# Mutations in an antibody Fv directed at a FeoA-like domain

The starting Fv covered the N-terminal segment of the target, a ferrous iron transporter FeoA-like domain-containing protein from the Terrabacteria group. This surface combined a short hydrophobic helix, a loop bearing both charges and part of a neighbouring strand.

Target sequence: MPLFLAPLETKIRIAKILTDEKTKHHLLNLGLCVGTEVTVVSHSANDLIIKVLDTTLALNKDTALKIIVA

Starting design: VH: EVHLQQSGPELVKPGASVKMSCKTSGYTSTYSSIHWMKQSHGKSLEWIGGIDTELGFATYNQKFKVRATLTVGRSSSTAYMDLRSLTSEDSAVYYCVRRTQNPDEAIIVWGAGTTVTVSS VL: DIVLTQSPGSLTVSLGQRATISCRASESLGTGGYNSLHWYQQKPGQSPKLLIYRASNLAFGIPARFNGSGSGTDFALTINPVEADDVATYFCQQTAEFPWTFGGGTKLEIK

The two are predicted to dock like this:
């Protein structure tokens, strides 16, 4: 399931990151890698706000569509 | 104003497969998912799985993963569930449920259900 | 899997009285700043109808005599006052983690 399409209230885990390597490295620096637990906090047409432990992050739609969760 | 139209009742023999449909009509927002619930007579509900309506990624309850397949026809606004290797324990009402990803539209809409009867 | 335990299994009250239905989760449902627990009403021959979402929010068109409360692992649905139209089975559902699960249900009857 793409992260961008995930339900707002369900705890989910990153299974794959299908972005380019530059973006994948940037996500790793933000603490987002395979196995990371995330929860979607809010969702708009083009933006996704997620929570990773105690940290809140914003992702654009294009990036969030390329992060696969389970 | 959103309605889910489920396919009609099914009477099948043990070992058969059934494919049921869930068509969304009326106003639809951008992103949603269709979830399938099983309810045996006089019992509670079980979540079978869900599928997003945009890209068709499915998530399954492990209990049903081997025998259930979820698909979407995006151009027809129709979700499908194929349930295989049916036994008498699969006799139930199967509901489709639409959930939106938009917080301003935290709407949960249920279909009327598809009754499946597995006769011995 | 998160197990939801509803109590009581059935409940008989007089018209105009208060009915309280409990739902206890085997794990905390407070995920992402939400208590991801929902309440449904189901009448015979009908699909479930959403009453309460995220523990305490009234769904569209639901009268204020329905009230959801609780957090973490302990949740309640209160109906006050109970009316004749409230004869139904009530279910809690969690969406805090996959697989999504339901409580066993509570039948409400009126004396």
């Amino acid at each position: 399931m793409p992260l961008f399409l995930a339900p707002l209230e369900t705890k989910i885990r990153i299974a794959k990151i299908l972005t380019d390597e530059k973006t994948k490295h940037h996500l790793l620096n933000l603490g987002l890698c395979v196995g990371t637990e995330v929860t979607v906090v809010s969702h708009s047409a083009n933006d996704l706000i997620i929570k990773v432990l105690d940290t809140t992050l914003a992702l654009n739609k294009d990036t969030a569509l390329k992060i696969i969760v389970a | 104003e959103v309605h889910l139209q489920q396919s009609g009742p099914e009477l099948v023999k043990p070992g058969a497969s059934v494919k049921m449909s869930c068509k969304t009509s009326g106003y639809t927002s951008t992103y949603s998912s269709i979830h399938w619930m099983k309810q045996s007579h006089g019992k509670s509900l079980e979540w079978i799985g869900g599928i997003d309506t945009e890209l068709g990624f499915a998530t399954y309850n492990q209990k049903f993963k081997v025998r259930a397949t979820l698909t979407v026809g995006r151009s027809s606004s129709t979700a499908y569930m194929d349930l295989r290797s049916l036994t008498s324990e699969d006799s139930a009402v199967y509901y489709c449920v639409r959930r939106t990803q938009n917080p301003d539209e935290a709407i949960i809409v249920w279909g009327a259900g598809t009754t499946v009867t597995v006769s011995s | 899997d998160i197990v939801l335990t509803q109590s009581p299994g059935s409940l008989t009250v007089s018209l105009g009285q208060r009915a309280t239905i409990s739902c206890r989760a085997s794990e905390s449902l407070g995920t992402g700043g939400y208590n991801s627990l929902h309440w449904y009403q189901q009448k015979p021959g009908q699909s479930p109808k959403l009453l309460i979402y995220r523990a305490s929010n009234l769904a569209f068109g639901i009268p204020a005599r329905f009230n959801g409360s609780g957090s973490g692992t302990d949740f309640a649905l209160t109906i006050n006052p109970v009316e004749a139209d409230d004869v139904a089975t009530y279910f809690c559902q969690q969406t805090a983690e996959f697989p999504w699960t339901f409580g066993g249900g509570t039948k409400l009857e009126i004396k």

All structures were computed, and every statement about binding rests on a prediction for the interface, not on a measurement. Residues are numbered sequentially along each chain, and binder residues are marked VH or VL.

In the starting model, VH lay mainly against target Met1, Pro2, Phe4, Leu5 and His43. VL followed the target from Pro7 to Ile12, forming salt bridges with Glu9 and Lys11.

## Trial 1: VL T31R

VL T31R was predicted to weaken binding relative to the starting design, which remained the baseline. The threonine had rested against target Lys11, whereas the arginine variant could not be placed reliably. Repulsion between the two positive side chains is a plausible cause.

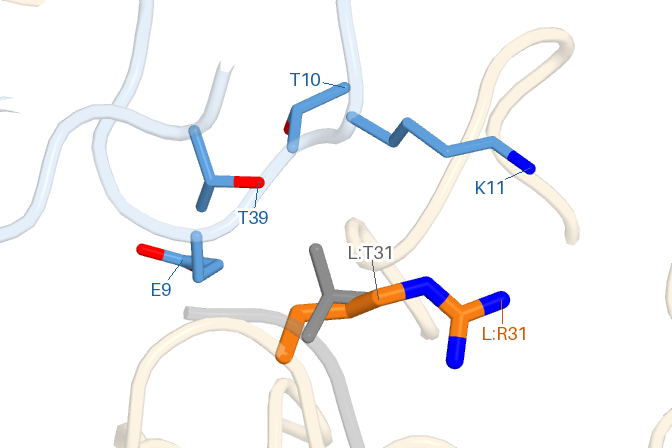
VL T31R near target Glu9, Thr10, Lys11 and Thr39, with the old side chain in gray, the new one in orange and target residues in blue. Only one of the repeated predictions is pictured each time, with dashes for its possible hydrogen bonds; the text counts only contacts that most of the models share.

## Trial 2: VH L55Q, VH F57M and VL T95R

Combining VH L55Q, VH F57M and VL T95R left predicted binding about the same, and the mutations were not kept. VH Gln55 still met target Leu5, and VH Met57 still covered target Met1 and Pro2. VL Arg95 retained the hydrogen bond to target Thr10, which used the binder's backbone and so required no particular side chain. VL Ser36 lost its bond to the target Glu9 backbone.

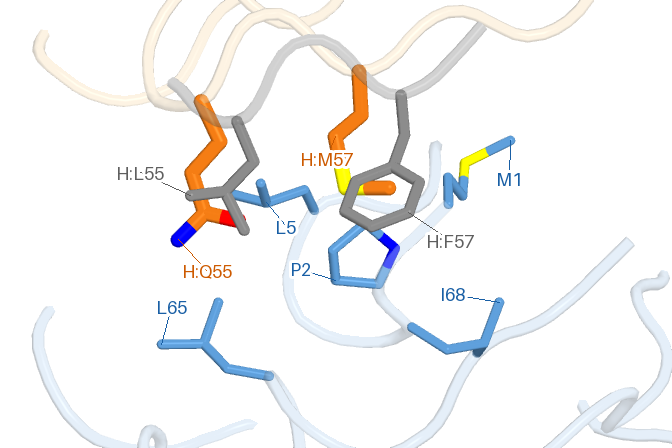
VH F57M and L55Q beside target Met1, Pro2 and Leu5.

## Trial 3: VH Q101Y

VH Q101Y came out roughly level with the baseline in the prediction and was set aside. Glutamine had hydrogen-bonded to the backbone of target Leu5 and Ala6. Tyrosine kept the Leu5 bond and the contact with target His43, and leaned on Ala6, suggesting room for a ring but little benefit from one.

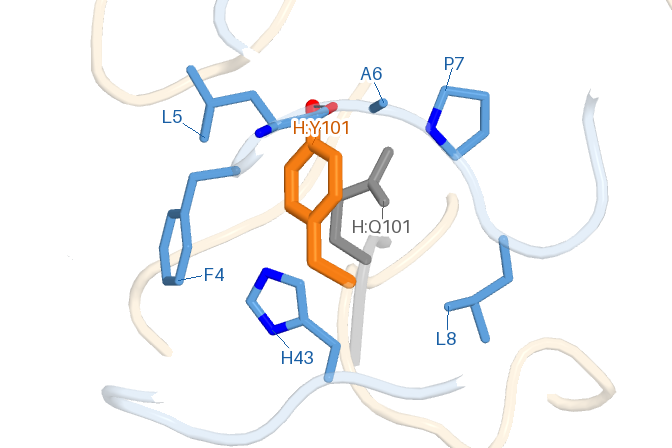
VH Q101Y with target Leu5, Ala6 and His43.

## Trial 4: VH Y31R, VL T31V and VL G32A

Together, VH Y31R, VL T31V and VL G32A were predicted to strengthen binding, and this design became the baseline. VL Val31 touched target Glu9 and Thr39 as well as Lys11, while VL Ala32 settled against Thr39, which glycine had only grazed. VH Arg31 stayed against target Phe4 but gave up the tyrosine's contacts with Leu5 and His43 and its hydrogen bond to Lys61. VH Phe57 gained contact with target Leu5. Closer packing by the small nonpolar VL side chains may have outweighed the losses, although no mutation was tested alone.

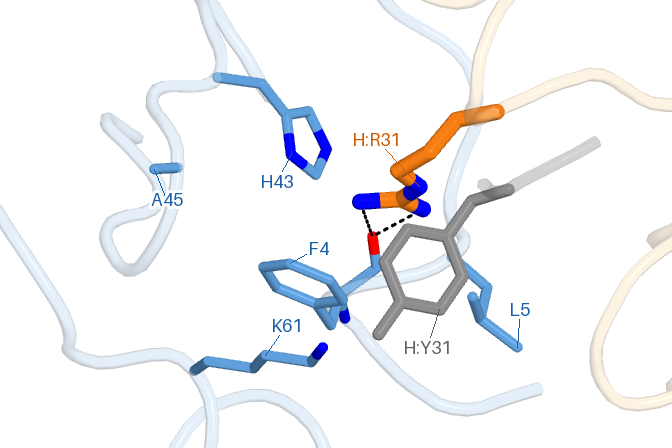
VH Y31R among target Phe4, Leu5, His43 and Lys61.

## Trial 5: VH R31S, VH Q101T and VL F98L

The variant carrying VH R31S, VH Q101T and VL F98L was a far poorer predicted binder and was discarded. In the baseline, VH Arg31 touched target Phe4, VH Gln101 bonded to the target Leu5 backbone, and VL Phe98 sat among target Met1, Pro7, Thr10 and Ile12. Smaller side chains may have fallen short of these partners, but the modelled complex was too uncertain to show this.

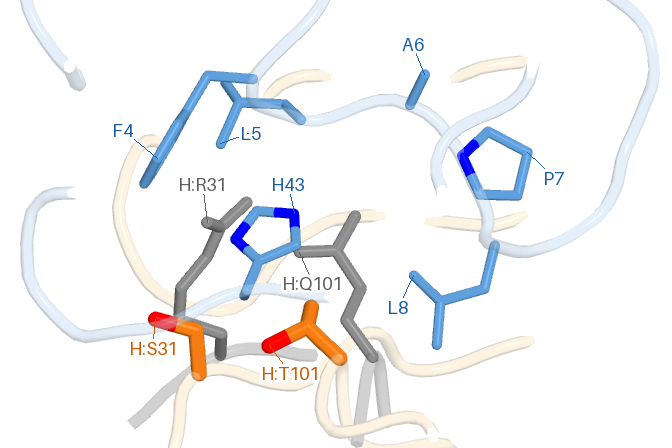
VH Q101T and R31S near target Phe4, Leu5 and His43.

## Trial 6: VL Y34K

VL Y34K was predicted to boost binding and was carried forward. Tyrosine and lysine both lay against target Glu9. With the partner unchanged, the likely advantage was a positive charge beside that acidic side chain.

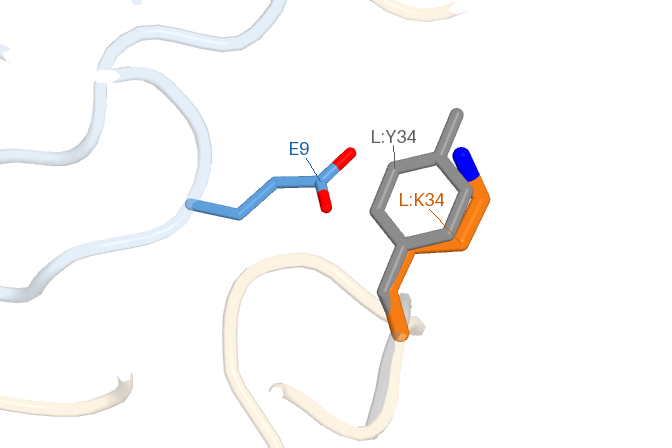
VL Y34K beside target Glu9.

## Trial 7: VH T59L, VH Q101S and VL E97Q

With VH T59L, VH Q101S and VL E97Q, the design came out behind in the prediction, so the baseline stood. VH Leu59 reached target Ala70, whereas threonine had brushed Met1. VH Ser101 replaced packing against target His43 with a hydrogen bond from its own backbone, and VL residue 97 remained at the fringe of target Thr10 and Lys11. VH Arg31 gained target Leu5, but VH Phe57 lost it and VL Phe98 lost target Met1. These hydrophobic losses may have contributed.

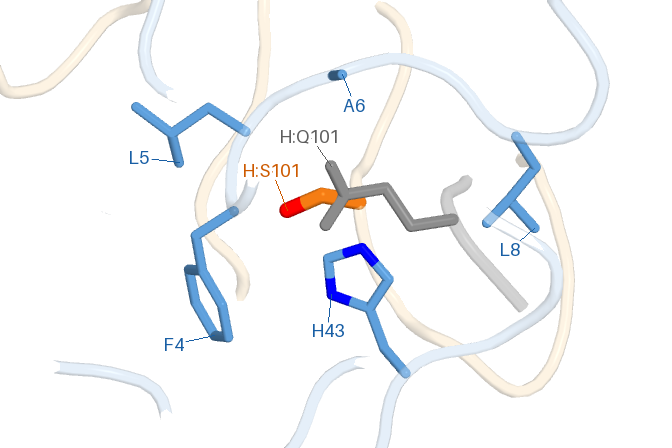
VH Q101S with target Leu5, Leu8 and His43.

## Trial 8: VH R31Y, VH D52W and VL F98H

VH R31Y, VH D52W and VL F98H were jointly predicted to diminish binding greatly and were dropped. The reversion removed a positive charge near target Lys61, but no dependable arrangement of the complex emerged. Tryptophan may have crowded target Leu5, where VH Asp52 had fitted, and the more polar histidine may have suited the patch around target Pro7 and Ile12 poorly.

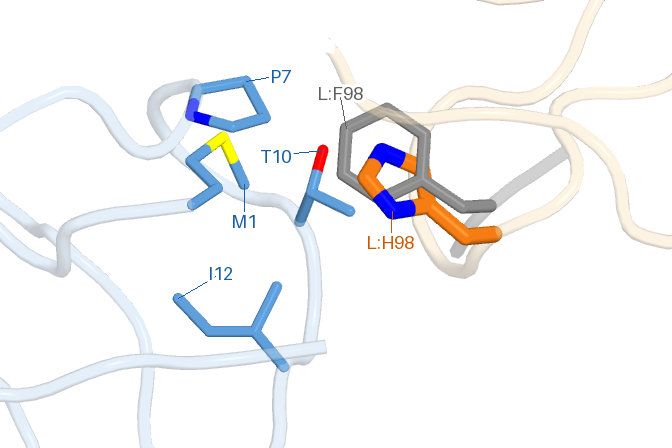
VL F98H among target Met1, Pro7, Thr10 and Ile12.

## Trial 9: VH R31I, VH N102H and VL E97T

The design with VH R31I, VH N102H and VL E97T was predicted to bind far worse and was not retained. VH Ile31 contacted target Phe4 and removed the like-charge pairing with Lys61, while the other mutated sites stayed peripheral. VH Phe57 lost target Leu5, yet VH Gln101 gained packing and a hydrogen bond there, and VL Arg54 came against target Glu9. The contacts did not explain so large a decline.

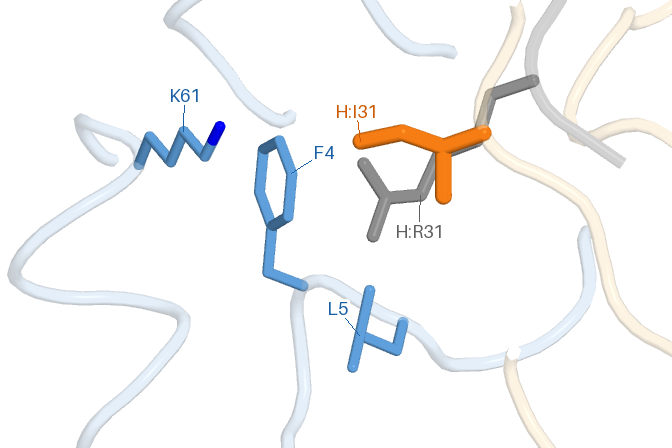
VH R31I near target Phe4, Leu5 and Lys61.

## Trial 10: VH L55M, VL F98S and VL W100N

VH L55M, VL F98S and VL W100N put the design far behind in the prediction, leaving the baseline unchanged. Both VL rings had covered target Pro7, VL Trp100 had hydrogen-bonded to target Thr10, and VH Leu55 had touched target Leu5. The variant's position was uncertain, but replacing both aromatics with small polar residues probably removed much of the buried nonpolar surface.

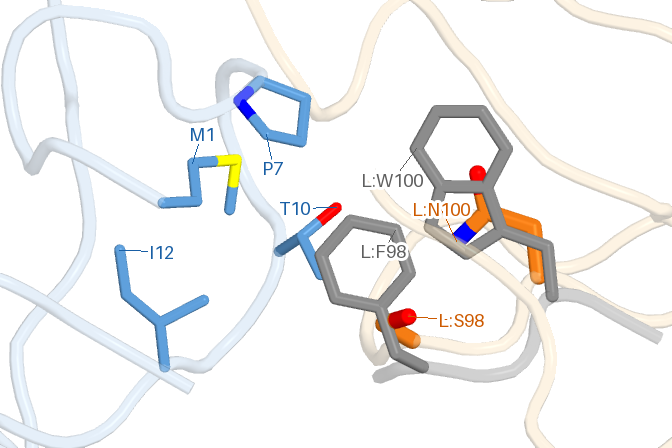
VL F98S and W100N, overlaid on the baseline pose, with target Met1, Pro7, Thr10 and Ile12.

## Trial 11: VH A106L

VH A106L gave a better predicted binder, which became the baseline. Neither alanine nor leucine touched the target consistently, so direct contacts offered no explanation. An effect on the shape of CDR-H3 is possible.

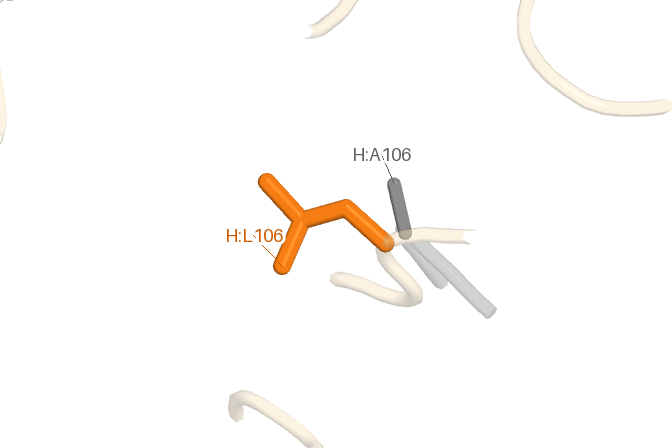
VH A106L, with no target residue near enough to be drawn.

## Trial 12: VL F98Y

VL F98Y made little difference to predicted binding and was not adopted. Tyrosine preserved the contacts with target Met1, Pro7, Thr10 and Ile12, and VH Arg31 gained a hydrogen bond to target His43. The site appeared to accept a hydroxyl when the six-membered ring remained.

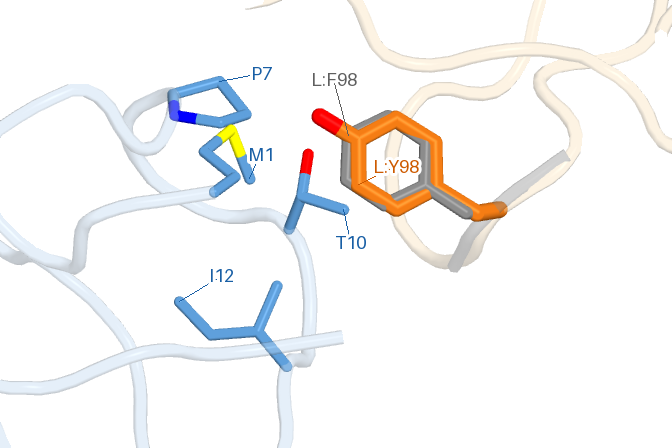
VL F98Y beside target Met1, Pro7, Thr10 and Ile12.

## Trial 13: VH Q101E, VH N102S and VH D104G

The combination of VH Q101E, N102S and D104G came out ahead in the prediction and was kept. Like glutamine, VH Glu101 lay against target Pro7 and Leu8 and bonded to the Leu8 backbone, although the bond to Ala6 disappeared. VH residue 102 still only skimmed target Leu8, and VH residue 104 had no lasting contact in either form. Meanwhile, VH Arg31 gained hydrogen bonds to the target Phe4 backbone and to His43, against which it also rested. The benefit may therefore have been indirect, and it could not be assigned to one mutation.

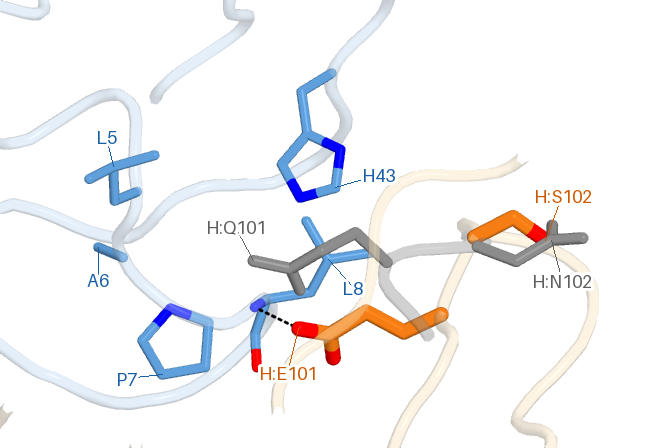
VH Q101E and N102S near target Ala6, Pro7, Leu8 and His43.

## Trial 14: VH T59G, VH R99D and VL S36Y

VH T59G, VH R99D and VL S36Y were predicted to weaken binding sharply and were discarded. VH Thr59 and Arg99 had made only glancing contact with target Met1 and Leu8, respectively, while VL Ser36 had hydrogen-bonded to the target Glu9 backbone. The variant had no reliable placement, leaving both the charge reversal and the added bulk as possible causes.

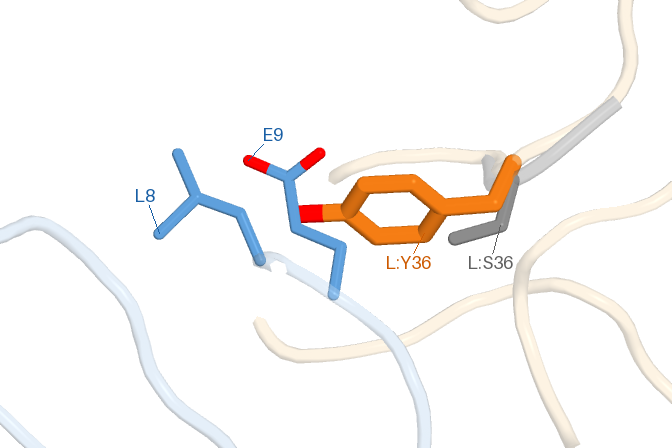
VL S36Y, overlaid on the baseline pose, with target Leu8 and Glu9.

## Trial 15: VL S36Y

VL S36Y alone also produced a far poorer predicted binder, and the baseline was retained. Again the complex could not be modelled with confidence. This mutation was thus sufficient for a large decline, probably because tyrosine could not fit where serine approached the target Glu9 backbone.

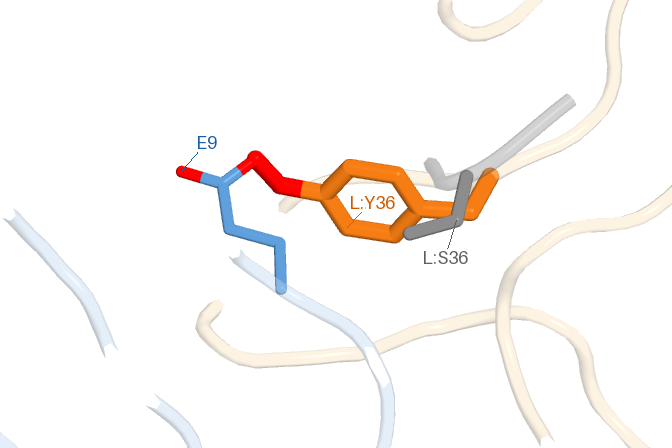
VL S36Y beside target Glu9.

## The final design and what the target favored

The best design arose in trial 13. It carried VH Y31R, Q101E, N102S, D104G and A106L with VL T31V, G32A and Y34K. It was predicted to bind far better than the starting Fv, through a confidently modelled interface.

Final design: VH: EVHLQQSGPELVKPGASVKMSCKTSGYTSTRSSIHWMKQSHGKSLEWIGGIDTELGFATYNQKFKVRATLTVGRSSSTAYMDLRSLTSEDSAVYYCVRRTESPGELIIVWGAGTTVTVSS VL: DIVLTQSPGSLTVSLGQRATISCRASESLGVAGKNSLHWYQQKPGQSPKLLIYRASNLAFGIPARFNGSGSGTDFALTINPVEADDVATYFCQQTAEFPWTFGGGTKLEIK

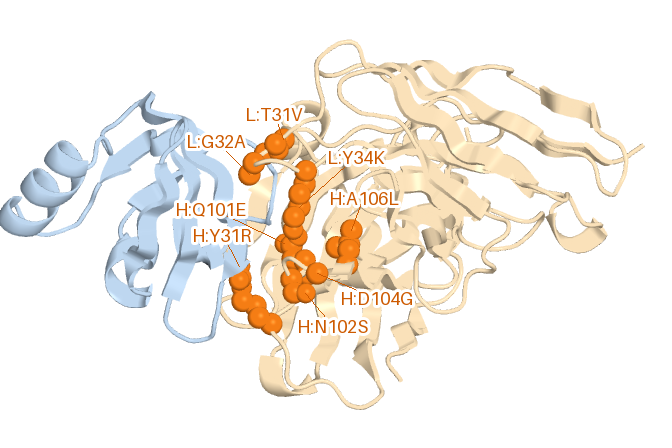
The final complex, with the target in pale blue, the binder in pale orange and side chains that differ from the start as orange spheres.

The predictions favored aromatic rings at VL 98 and 100 over target Pro7 and Thr10, with either phenylalanine or tyrosine at VL 98. Around target Glu9 they favored positive charge, supplied by salt bridges from VL Lys34 and Arg54, and a small hydrogen-bonding residue at VL 36. Compact nonpolar residues at VL 31 and 32 suited target Thr39, while the backbone of VL 95 and 96 held target Thr10 and Lys11.

VH Asp52, Leu55 and Phe57 enclosed target Leu5, with some latitude at the latter two positions. The preferred models also had hydrogen-bonding side chains at VH 31 and 101, facing target His43 and the Leu8 backbone, and leucine at VH 106 despite its lack of steady contact.

The predictions disfavored arginine at VL 31, next to target Lys11, and a bulky ring at VL 36. Combinations that replaced VL Phe98 with leucine, histidine or serine also fared very poorly, although those substitutions were never tested alone.